# A nanobody against archaeal Rpo11

The target is DNA-directed RNA polymerase subunit Rpo11, from Archaea.

Target sequence: MPVKVLARDANELKVRFIGESHTSLQALREALNNDKNVEYANYFPGHPDLDEPEFFIRTLKKTDPADLLMKLVAEIKADFGSLKI

Starting nanobody, numbered sequentially rather than by an antibody scheme: QVQLQESGGGLVQAGSSLRLACAATGSLSSDYAIGWYRQAPGKQRGMVAIITSDGDTDYADSVKGRFTISRDNAKNTVYLQMNSLKPEDTATYYCHAKDVTKRGGRNRAIRYWGQGTQVTVSS

Predicted starting complex, target first:
């Protein structure tokens, strides 16, 4: 899953996911915001003529937003892989 | 289910101290973040200070070194000690809790807001 890092510091991260569906980004936003160490996370559709959606994460002091993001992405992919119909 | 009640607001002179309290009724889980947000007229609501169930704290840069958040587990109450108050600290202060439980192996967060308490700092 390619990601482009747009901005990063100790507790803020702005990224662009390449080729991800709205459904996947909504699942990730929910997982992030359900973490007690996330102050705020959301994605923004961006200007329709300019860019793909941007994802923004702000965490509490001791939590690295990049590490948390990678953990939650892996968990979401595992959940989808375990789904049986 | 959980209700938050703020107290301790008021009108004070610059340089004074105040202590806000947020009493929680009901039970938070073992996994939560609780703290304070503030909103001045014409501004968006912004984080001031947060304490987690693990005891970790975080502060907005504008209050770091002047404000201290703490928790009394026996009283189920979170405090904000506000020292060296400035006119810029004038706002309505809201208690906020993010209570996280697991359901089916997934985190579920419920958010609670208090009604707010006014802090006014005159020069």
């Amino acid at each position: 899953m390619p990601v482009k890092v747009l901005a990063r510091d100790a507790n803020e991260l702005k990224v662009r996911f390449i080729g991800e569906s709205h459904t996947s980004l909504q699942a990730l936003r929910e997982a992030l915001n359900n973490d007690k160490n996330v102050e705020y996370a959301n994605y923004f559709p961006g200007h329709p003529d300019l860019d793909e959606p941007e994802f923004f994460i702000r965490t509490l002091k001791k939590t690295d937003p990049a590490d948390l993001l990678m953990k939650l992405v892996a968990e979401i992919k595992a959940d989808f892989g375990s789904l049986k119909i | 289910q959980v209700q938050l009640q703020e107290s301790g607001g008021g009108l004070v002179q610059a340089g004074s101290s105040l202590r806000l309290a947020c009493a929680a009724t009901g039970s938070l889980s073992s996994d939560y973040a609780i703290g304070w947000y503030r909103q001045a007229p014409g501004k968006q609501r912004g984080m001031v200070a947060i304490i987690t169930s693990d005891g970790d704290t975080d502060y907005a840069d504008s209050v770091k070194g002047r404000f201290t958040i703490s928790r009394d587990n026996a009283k189920n109450t979170v405090y904000l000690q506000m020292n060296s108050l400035k006119p810029e600290d004038t706002a309505t202060y809201y208690c906020h809790a993010k209570d996280v439980t697991k359901r089916g192996g997934r985190n579920r967060a419920i958010r609670y807001w208090g009604q707010g308490t006014q802090v006014t700092v005159s020069s």

Every structure and every effect on binding described here is a computed prediction, not a measurement.

## CDR3 and the CDR2 surface

The first mutant combines V100K and A109Q in CDR3 and is predicted to impair binding severely. In the starting design, Val100 rests against target Lys36, while Ala109 touches target Asn34 and hydrogen-bonds to it through its own backbone. The mutant has no reliable bound structure. A lysine beside a lysine may be repelled, or glutamine may crowd Asn34. Neither change is kept.

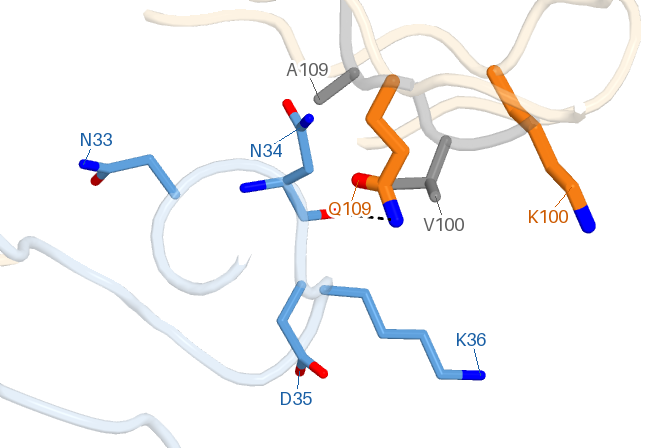
V100K and A109Q near target Asn34 and Lys36, with old side chains in gray, new ones in orange and target residues in blue. The close-ups each come from a single predicted structure, whose polar contacts are dashed; the text counts only contacts that most of the models share.

D58A in CDR2, together with R103I in CDR3, is predicted to improve binding. Asp58 lay against target Leu60 and Lys61 and hydrogen-bonded to the Lys61 backbone; alanine keeps only the Leu60 contact. Binder Asp56 now meets Leu60 and trades its salt bridge with target Lys62 for hydrogen bonds to the Lys61 and Lys62 backbone. A methyl group plausibly suits leucine better than a carboxylate does, and position 103 has no lasting contact either way, but this mutant cannot separate the changes. Both enter the running best.

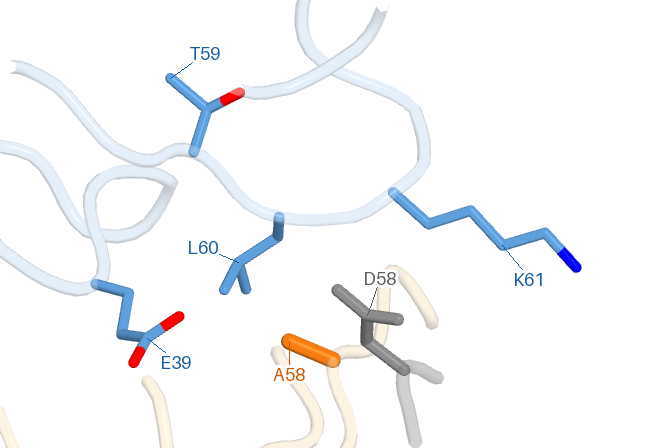
D58A beside target Glu39, Leu60 and Lys61.

I50R, in CDR2, is predicted to be strongly deleterious. Ile50 sits against target Glu39 and Leu60, and with arginine the nanobody cannot be placed with confidence. Arginine could in principle pair with the glutamate, but the site seems to need compact, nonpolar packing more than a charge.

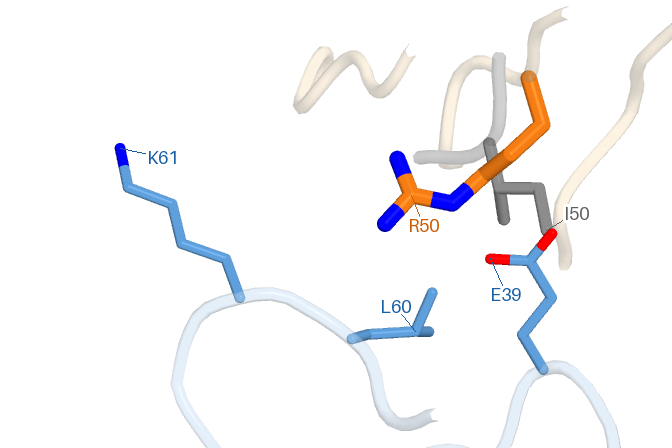
I50R with target Glu39, Leu60 and Lys61.

Nearby in CDR2, T52W is predicted to impair binding greatly. The small threonine lies against target Lys36, whereas the tryptophan mutant yields no convincing complex. There is probably too little room for an indole ring.

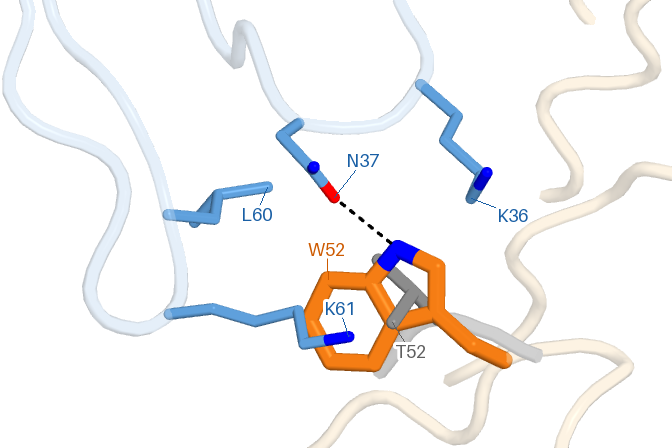
T52W among target Lys36, Asn37, Leu60 and Lys61.

The CDR2 change G55N is predicted to be neutral. Glycine and asparagine alike only graze target Lys62, so the added amide apparently has nothing to gain or disturb. The running best keeps Gly55.

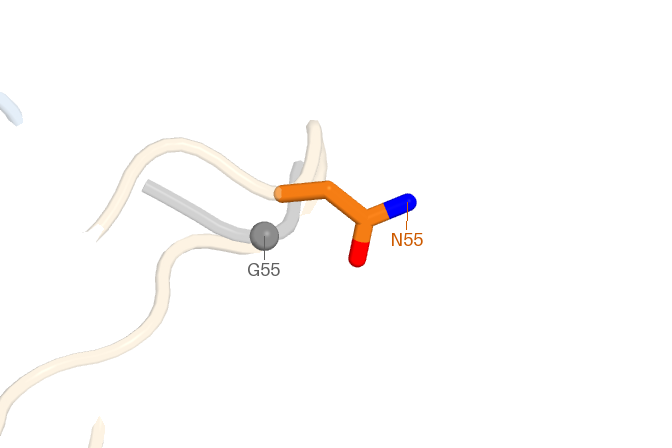
G55N, with no target residue near enough to be drawn.

## CDR1 and the loops around target Asn34 and Lys36

Pairing D31W in CDR1 with G55Q in CDR2 is predicted to be highly deleterious. Tryptophan still touches target Lys36 but cannot replace the salt bridge from Asp31, and Gln55 has no stable partner. Binder Thr52 and Asp54 also let go of Lys36, and Ile50 leaves target Leu60, while binder Tyr37 and Arg111 pick up target Glu39. This looks like a shift of the whole interface, perhaps following the loss of the Asp31 charge, though G55Q may contribute.

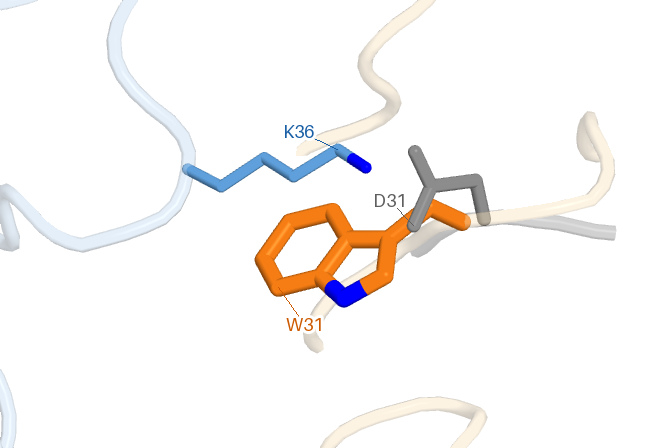
D31W beside target Lys36, with the old binder laid onto the new pose.

A33Q, also in CDR1, is predicted to be beneficial. Alanine simply touched target Lys36. Glutamine keeps that contact and hydrogen-bonds to the backbone of target Lys36 and Val38, and binder Thr52 gains a contact with target Leu60. The longer side chain appears to bring its amide to main-chain groups that alanine could neither reach nor satisfy. Gln33 joins the running best.

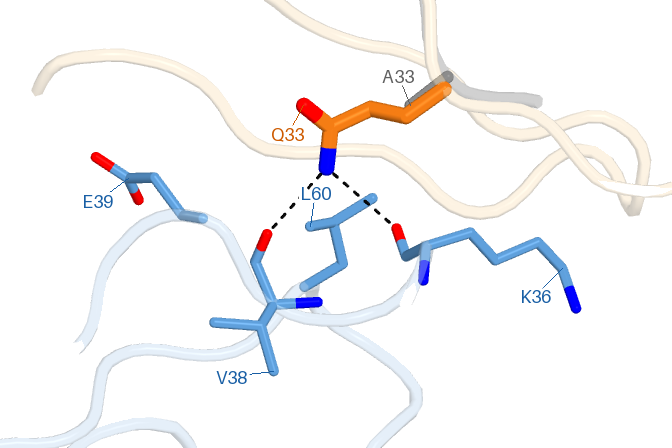
A33Q with target Lys36, Val38, Glu39 and Leu60.

T57L in CDR2 and A109L in CDR3 are together predicted to impair binding sharply. Thr57 shares a backbone-to-backbone hydrogen bond with target Lys61, and Ala109 lies against target Asn34; the mutant has no dependable docking. A main-chain bond does not in itself require threonine, so crowding at 109 is a reasonable but unproven explanation.

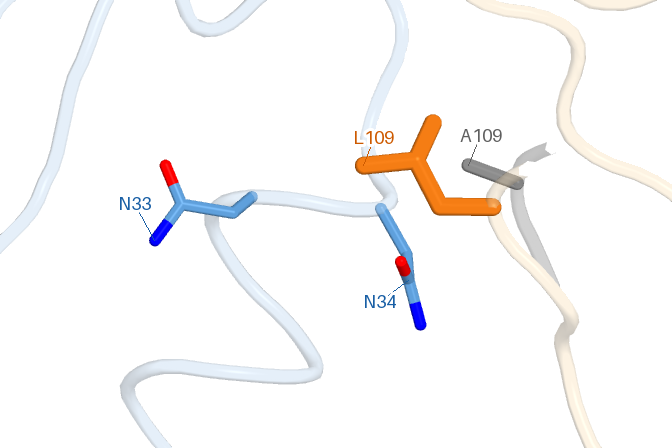
A109L near target Asn33 and Asn34, with the mutant laid onto the earlier design's pose.

With T52Q in CDR2 and R108S in CDR3, the predicted effect is strongly deleterious. Thr52 touches both Lys36 and Leu60 of the target, whereas Arg108 only brushes target Asn34. No trustworthy complex emerges. Given the tryptophan result, extra size at 52 is the likelier cause, although the lost arginine could matter too.

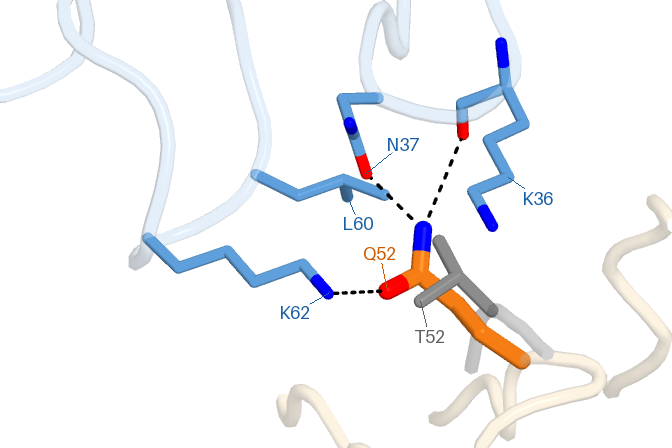
T52Q among target Lys36, Asn37, Leu60 and Lys62.

S53N, in CDR2, is predicted to leave binding essentially unchanged. Serine scarcely reaches target Lys36, and asparagine hydrogen-bonds to it, but binder Thr52 loses its contact with target Leu60. The effects may cancel, or the new bond may be worth little more than one to water. Ser53 stays.

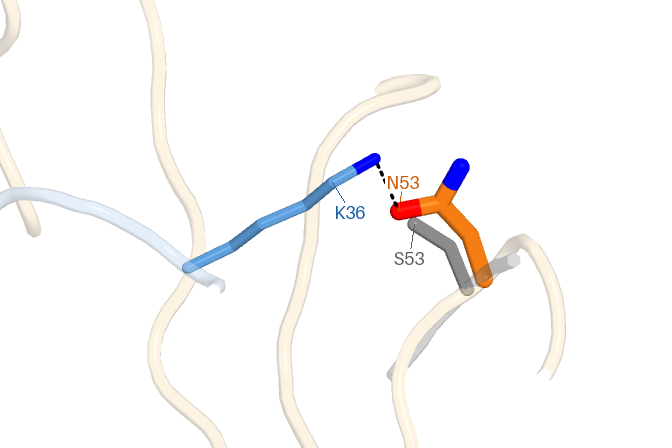
S53N next to target Lys36.

## The target's Leu60 loop and the neighboring surface

The mutant carrying Y32I in CDR1 and A58N in CDR2 is predicted to impair binding severely. Tyr32 has only a glancing contact with target Lys36, and Ala58 rests on target Leu60. After the changes, the binding mode is uncertain. Asparagine puts a larger, polar group back beside the leucine, and the tyrosine may help shape CDR1, so either could be responsible.

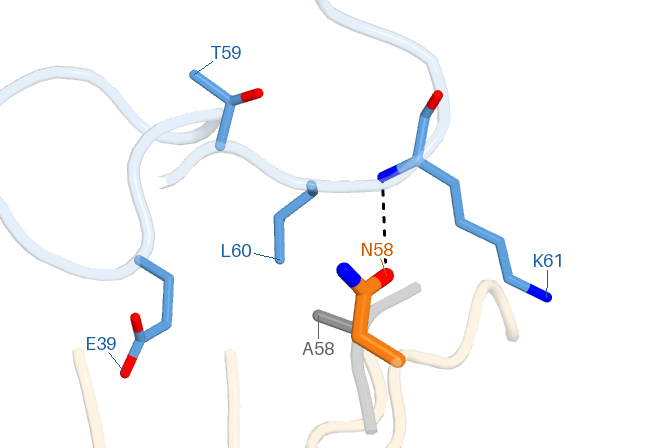
A58N beside target Glu39, Leu60 and Lys61.

D56E in CDR2 with N107T in CDR3 is predicted to be very deleterious. Thr107 reproduces the contacts of Asn107 with target Asn34. Glu56 still engages target Leu60 and Lys62, but loses the packing and backbone hydrogen bond that aspartate had with target Lys61. The main-chain bond from binder Thr57 to Lys61 goes too, as does the packing of Gln33 against target Lys36. Since charge is conserved, the extra methylene at 56 may be pushing the two loops apart.

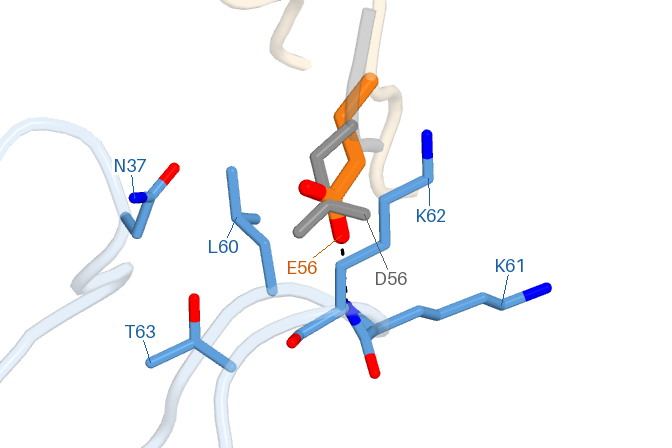
D56E with target Asn37 and Leu60 through Thr63.

Combining I50M in CDR2 with A109K in CDR3 is predicted to impair binding greatly. Ile50 contacts target Glu39 and Leu60, and Ala109 contacts target Asn34, but their replacements cannot be located reliably on the target. Flexible methionine may fit less well than branched isoleucine. Enlarging 109 again accompanies a poor result, though again in company with another change.

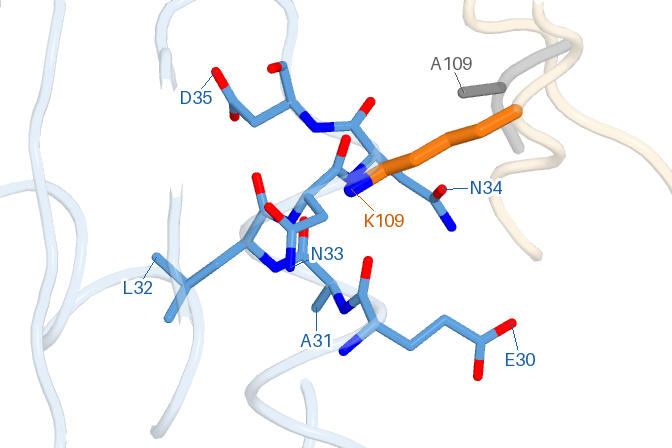
A109K near target Glu30 through Asp35, with the mutant laid onto the earlier design's pose.

For Y32W in CDR1 plus T52L in CDR2, the prediction is strongly deleterious. Tyr32 skims target Lys36, and Thr52 fits against that lysine and target Leu60. Both replacements add bulk, and no well-defined complex results. This agrees with a size limit at 52 regardless of polarity, without clearing Trp32.

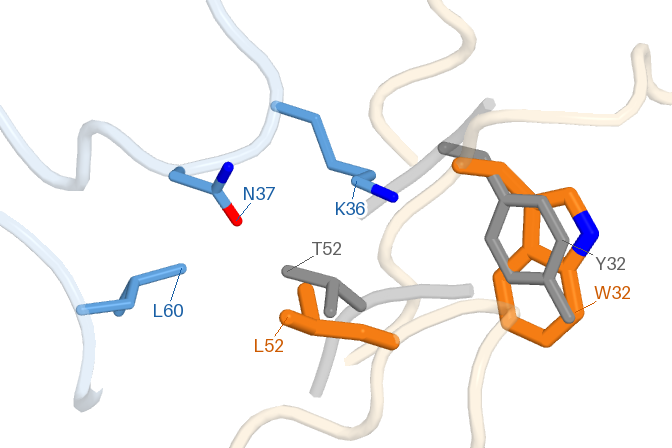
Y32W and T52L with target Lys36, Asn37 and Leu60.

## CDR3 at the target's Asp79 helix

D54I in CDR2 and R106K in CDR3 are jointly predicted to impair binding severely. Asp54 packs and forms a salt bridge with target Lys36, whereas isoleucine makes no persistent contact, and binder Gln33 and Thr52 also stop packing against that lysine. Lys106 retains the salt bridge of Arg106 with target Asp79, though not its packing. New contacts elsewhere, including a hydrogen bond from binder Tyr37 to target Glu39, do not compensate. The disruption around Lys36 seems the more probable cause.

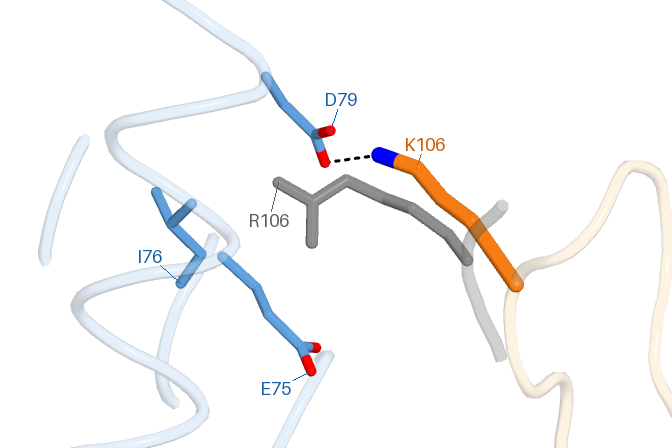
R106K facing target Glu75, Ile76 and Asp79.

On its own, R106L is predicted to be neutral. Leucine gives up the salt bridge but lies against target Ile76 and Asp79. Meanwhile binder Lys102 pairs with target Glu75, binder Lys98 and Asn107 add contacts with target Asn34 and Asp35 respectively, and Thr52 leaves target Leu60. The charge at 106 thus looks replaceable, which strengthens the suspicion about D54I. The running best retains Arg106.

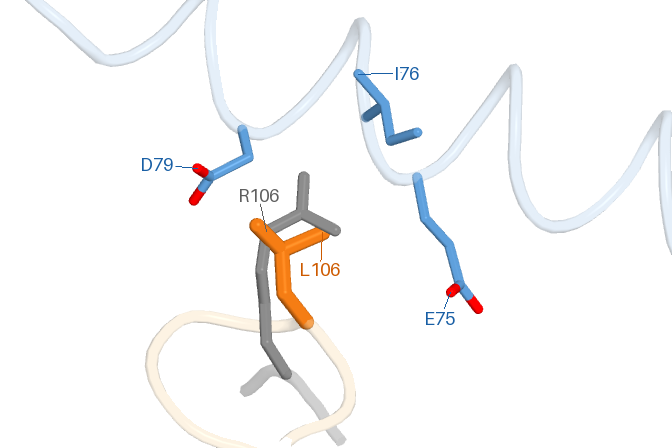
R106L facing target Glu75, Ile76 and Asp79.

## CDR1 and CDR2 across the two target loops

A58D restores the starting residue in CDR2 and is predicted to be strongly deleterious. Aspartate forms a salt bridge with the target's Arg58 but abandons the contact alanine had with target Leu60. Binder Asp56 loses its hydrogen bond to the target Lys61 backbone, and Gln33 its packing against target Lys36. Here position 58 is tested alone, and alanine is clearly preferred. The new ion pair apparently cannot repay the disturbed fit around it.

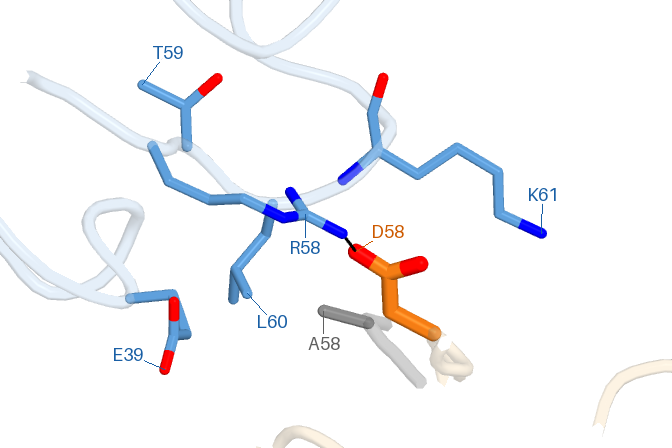
A58D with target Glu39, Arg58, Leu60 and Lys61.

In CDR1, D31R is predicted to impair binding drastically. Asp31 lies against target Lys36 and pairs with its charge, and the arginine mutant finds no credible binding mode. Repulsion between positive side chains is the natural inference, and loss of the acid would also account for the earlier mutant containing D31W.

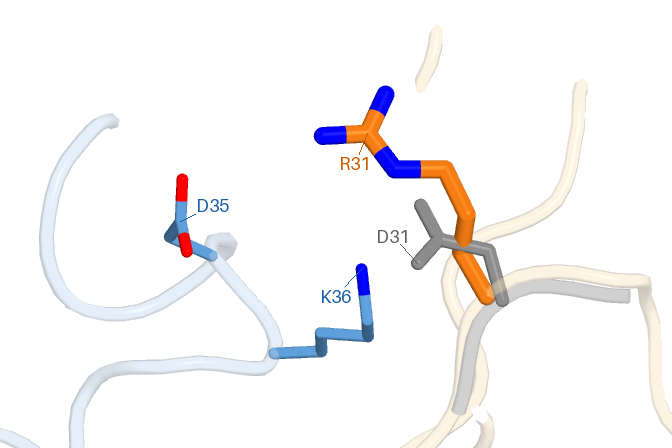
D31R near target Asp35 and Lys36, with the mutant laid onto the earlier design's pose.

T52S and T57W, both in CDR2, are predicted to improve binding. Serine stays against target Lys36, gives up target Leu60 and hydrogen-bonds to target Asn37. Tryptophan preserves the main-chain bond with target Lys61 and adds packing against Lys61 and Lys62, whose long aliphatic stems suit an aromatic ring. Binder Asp54 also gains a hydrogen bond to Asn37, and Asp56 one to the target Thr63 backbone. A smaller residue at 52 may let the loop settle closer while the indole covers more surface, but their shares are unresolved. Both changes are kept.

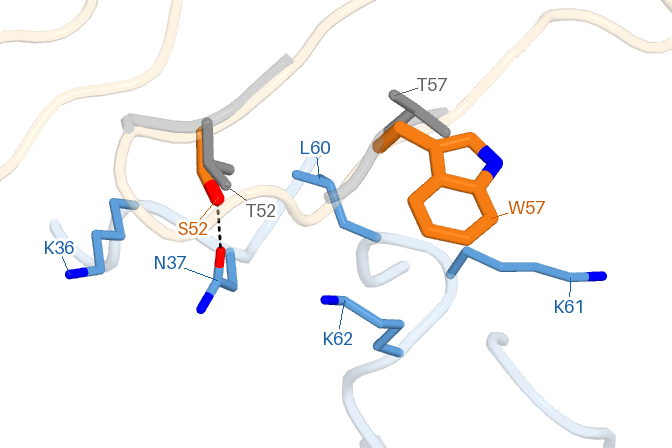
T52S and T57W with target Lys36, Asn37, Leu60, Lys61 and Lys62.

## The whole interface

The best design overall carries A33Q, T52S, T57W, D58A and R103I. Its interface is modelled with confidence, and the changes together are predicted to improve binding greatly over the start.

Final sequence: QVQLQESGGGLVQAGSSLRLACAATGSLSSDYQIGWYRQAPGKQRGMVAIISSDGDWAYADSVKGRFTISRDNAKNTVYLQMNSLKPEDTATYYCHAKDVTKIGGRNRAIRYWGQGTQVTVSS

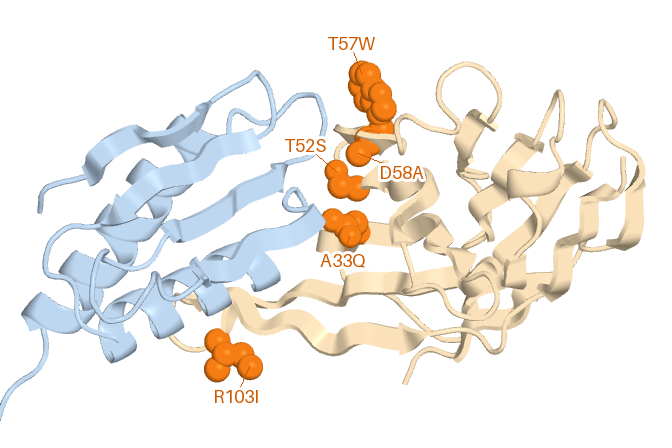
The final complex, with the target in pale blue, the binder in pale orange and the side chains that differ from the start as orange spheres.

The predictions favor a binder that surrounds target Lys36 with acids and close packing. Binder Asp31 and Asp54 supply the charge, Val100 lies alongside, and Gln33 reaches the target backbone with its amide. Position 52 does best with a small hydroxyl side chain, which as serine also reaches target Asn37.

Along the target loop from Leu60 to Thr63, they favor branched, nonpolar Ile50, small Ala58 and the short carboxylate of Asp56 against the main chain. Position 57 has room for tryptophan, at least alongside Ser52. In CDR3, Lys98, which is never varied, hydrogen-bonds to the target backbone, and Asn107 and Ala109 hold target Asn34. Binder positions 53, 55 and 106 each accept a substitution without predicted gain.

The clearest things to avoid are arginine at binder position 31 or 50, bulk at 52 and aspartate at 58. Removing the acid at 54, lengthening 56, replacing Tyr32, putting lysine at 100 and enlarging 109 also look unfavorable, though that evidence comes only from paired changes. Throughout, the predictions favor a new polar contact only when the fit around target Lys36 and the Leu60 loop is preserved.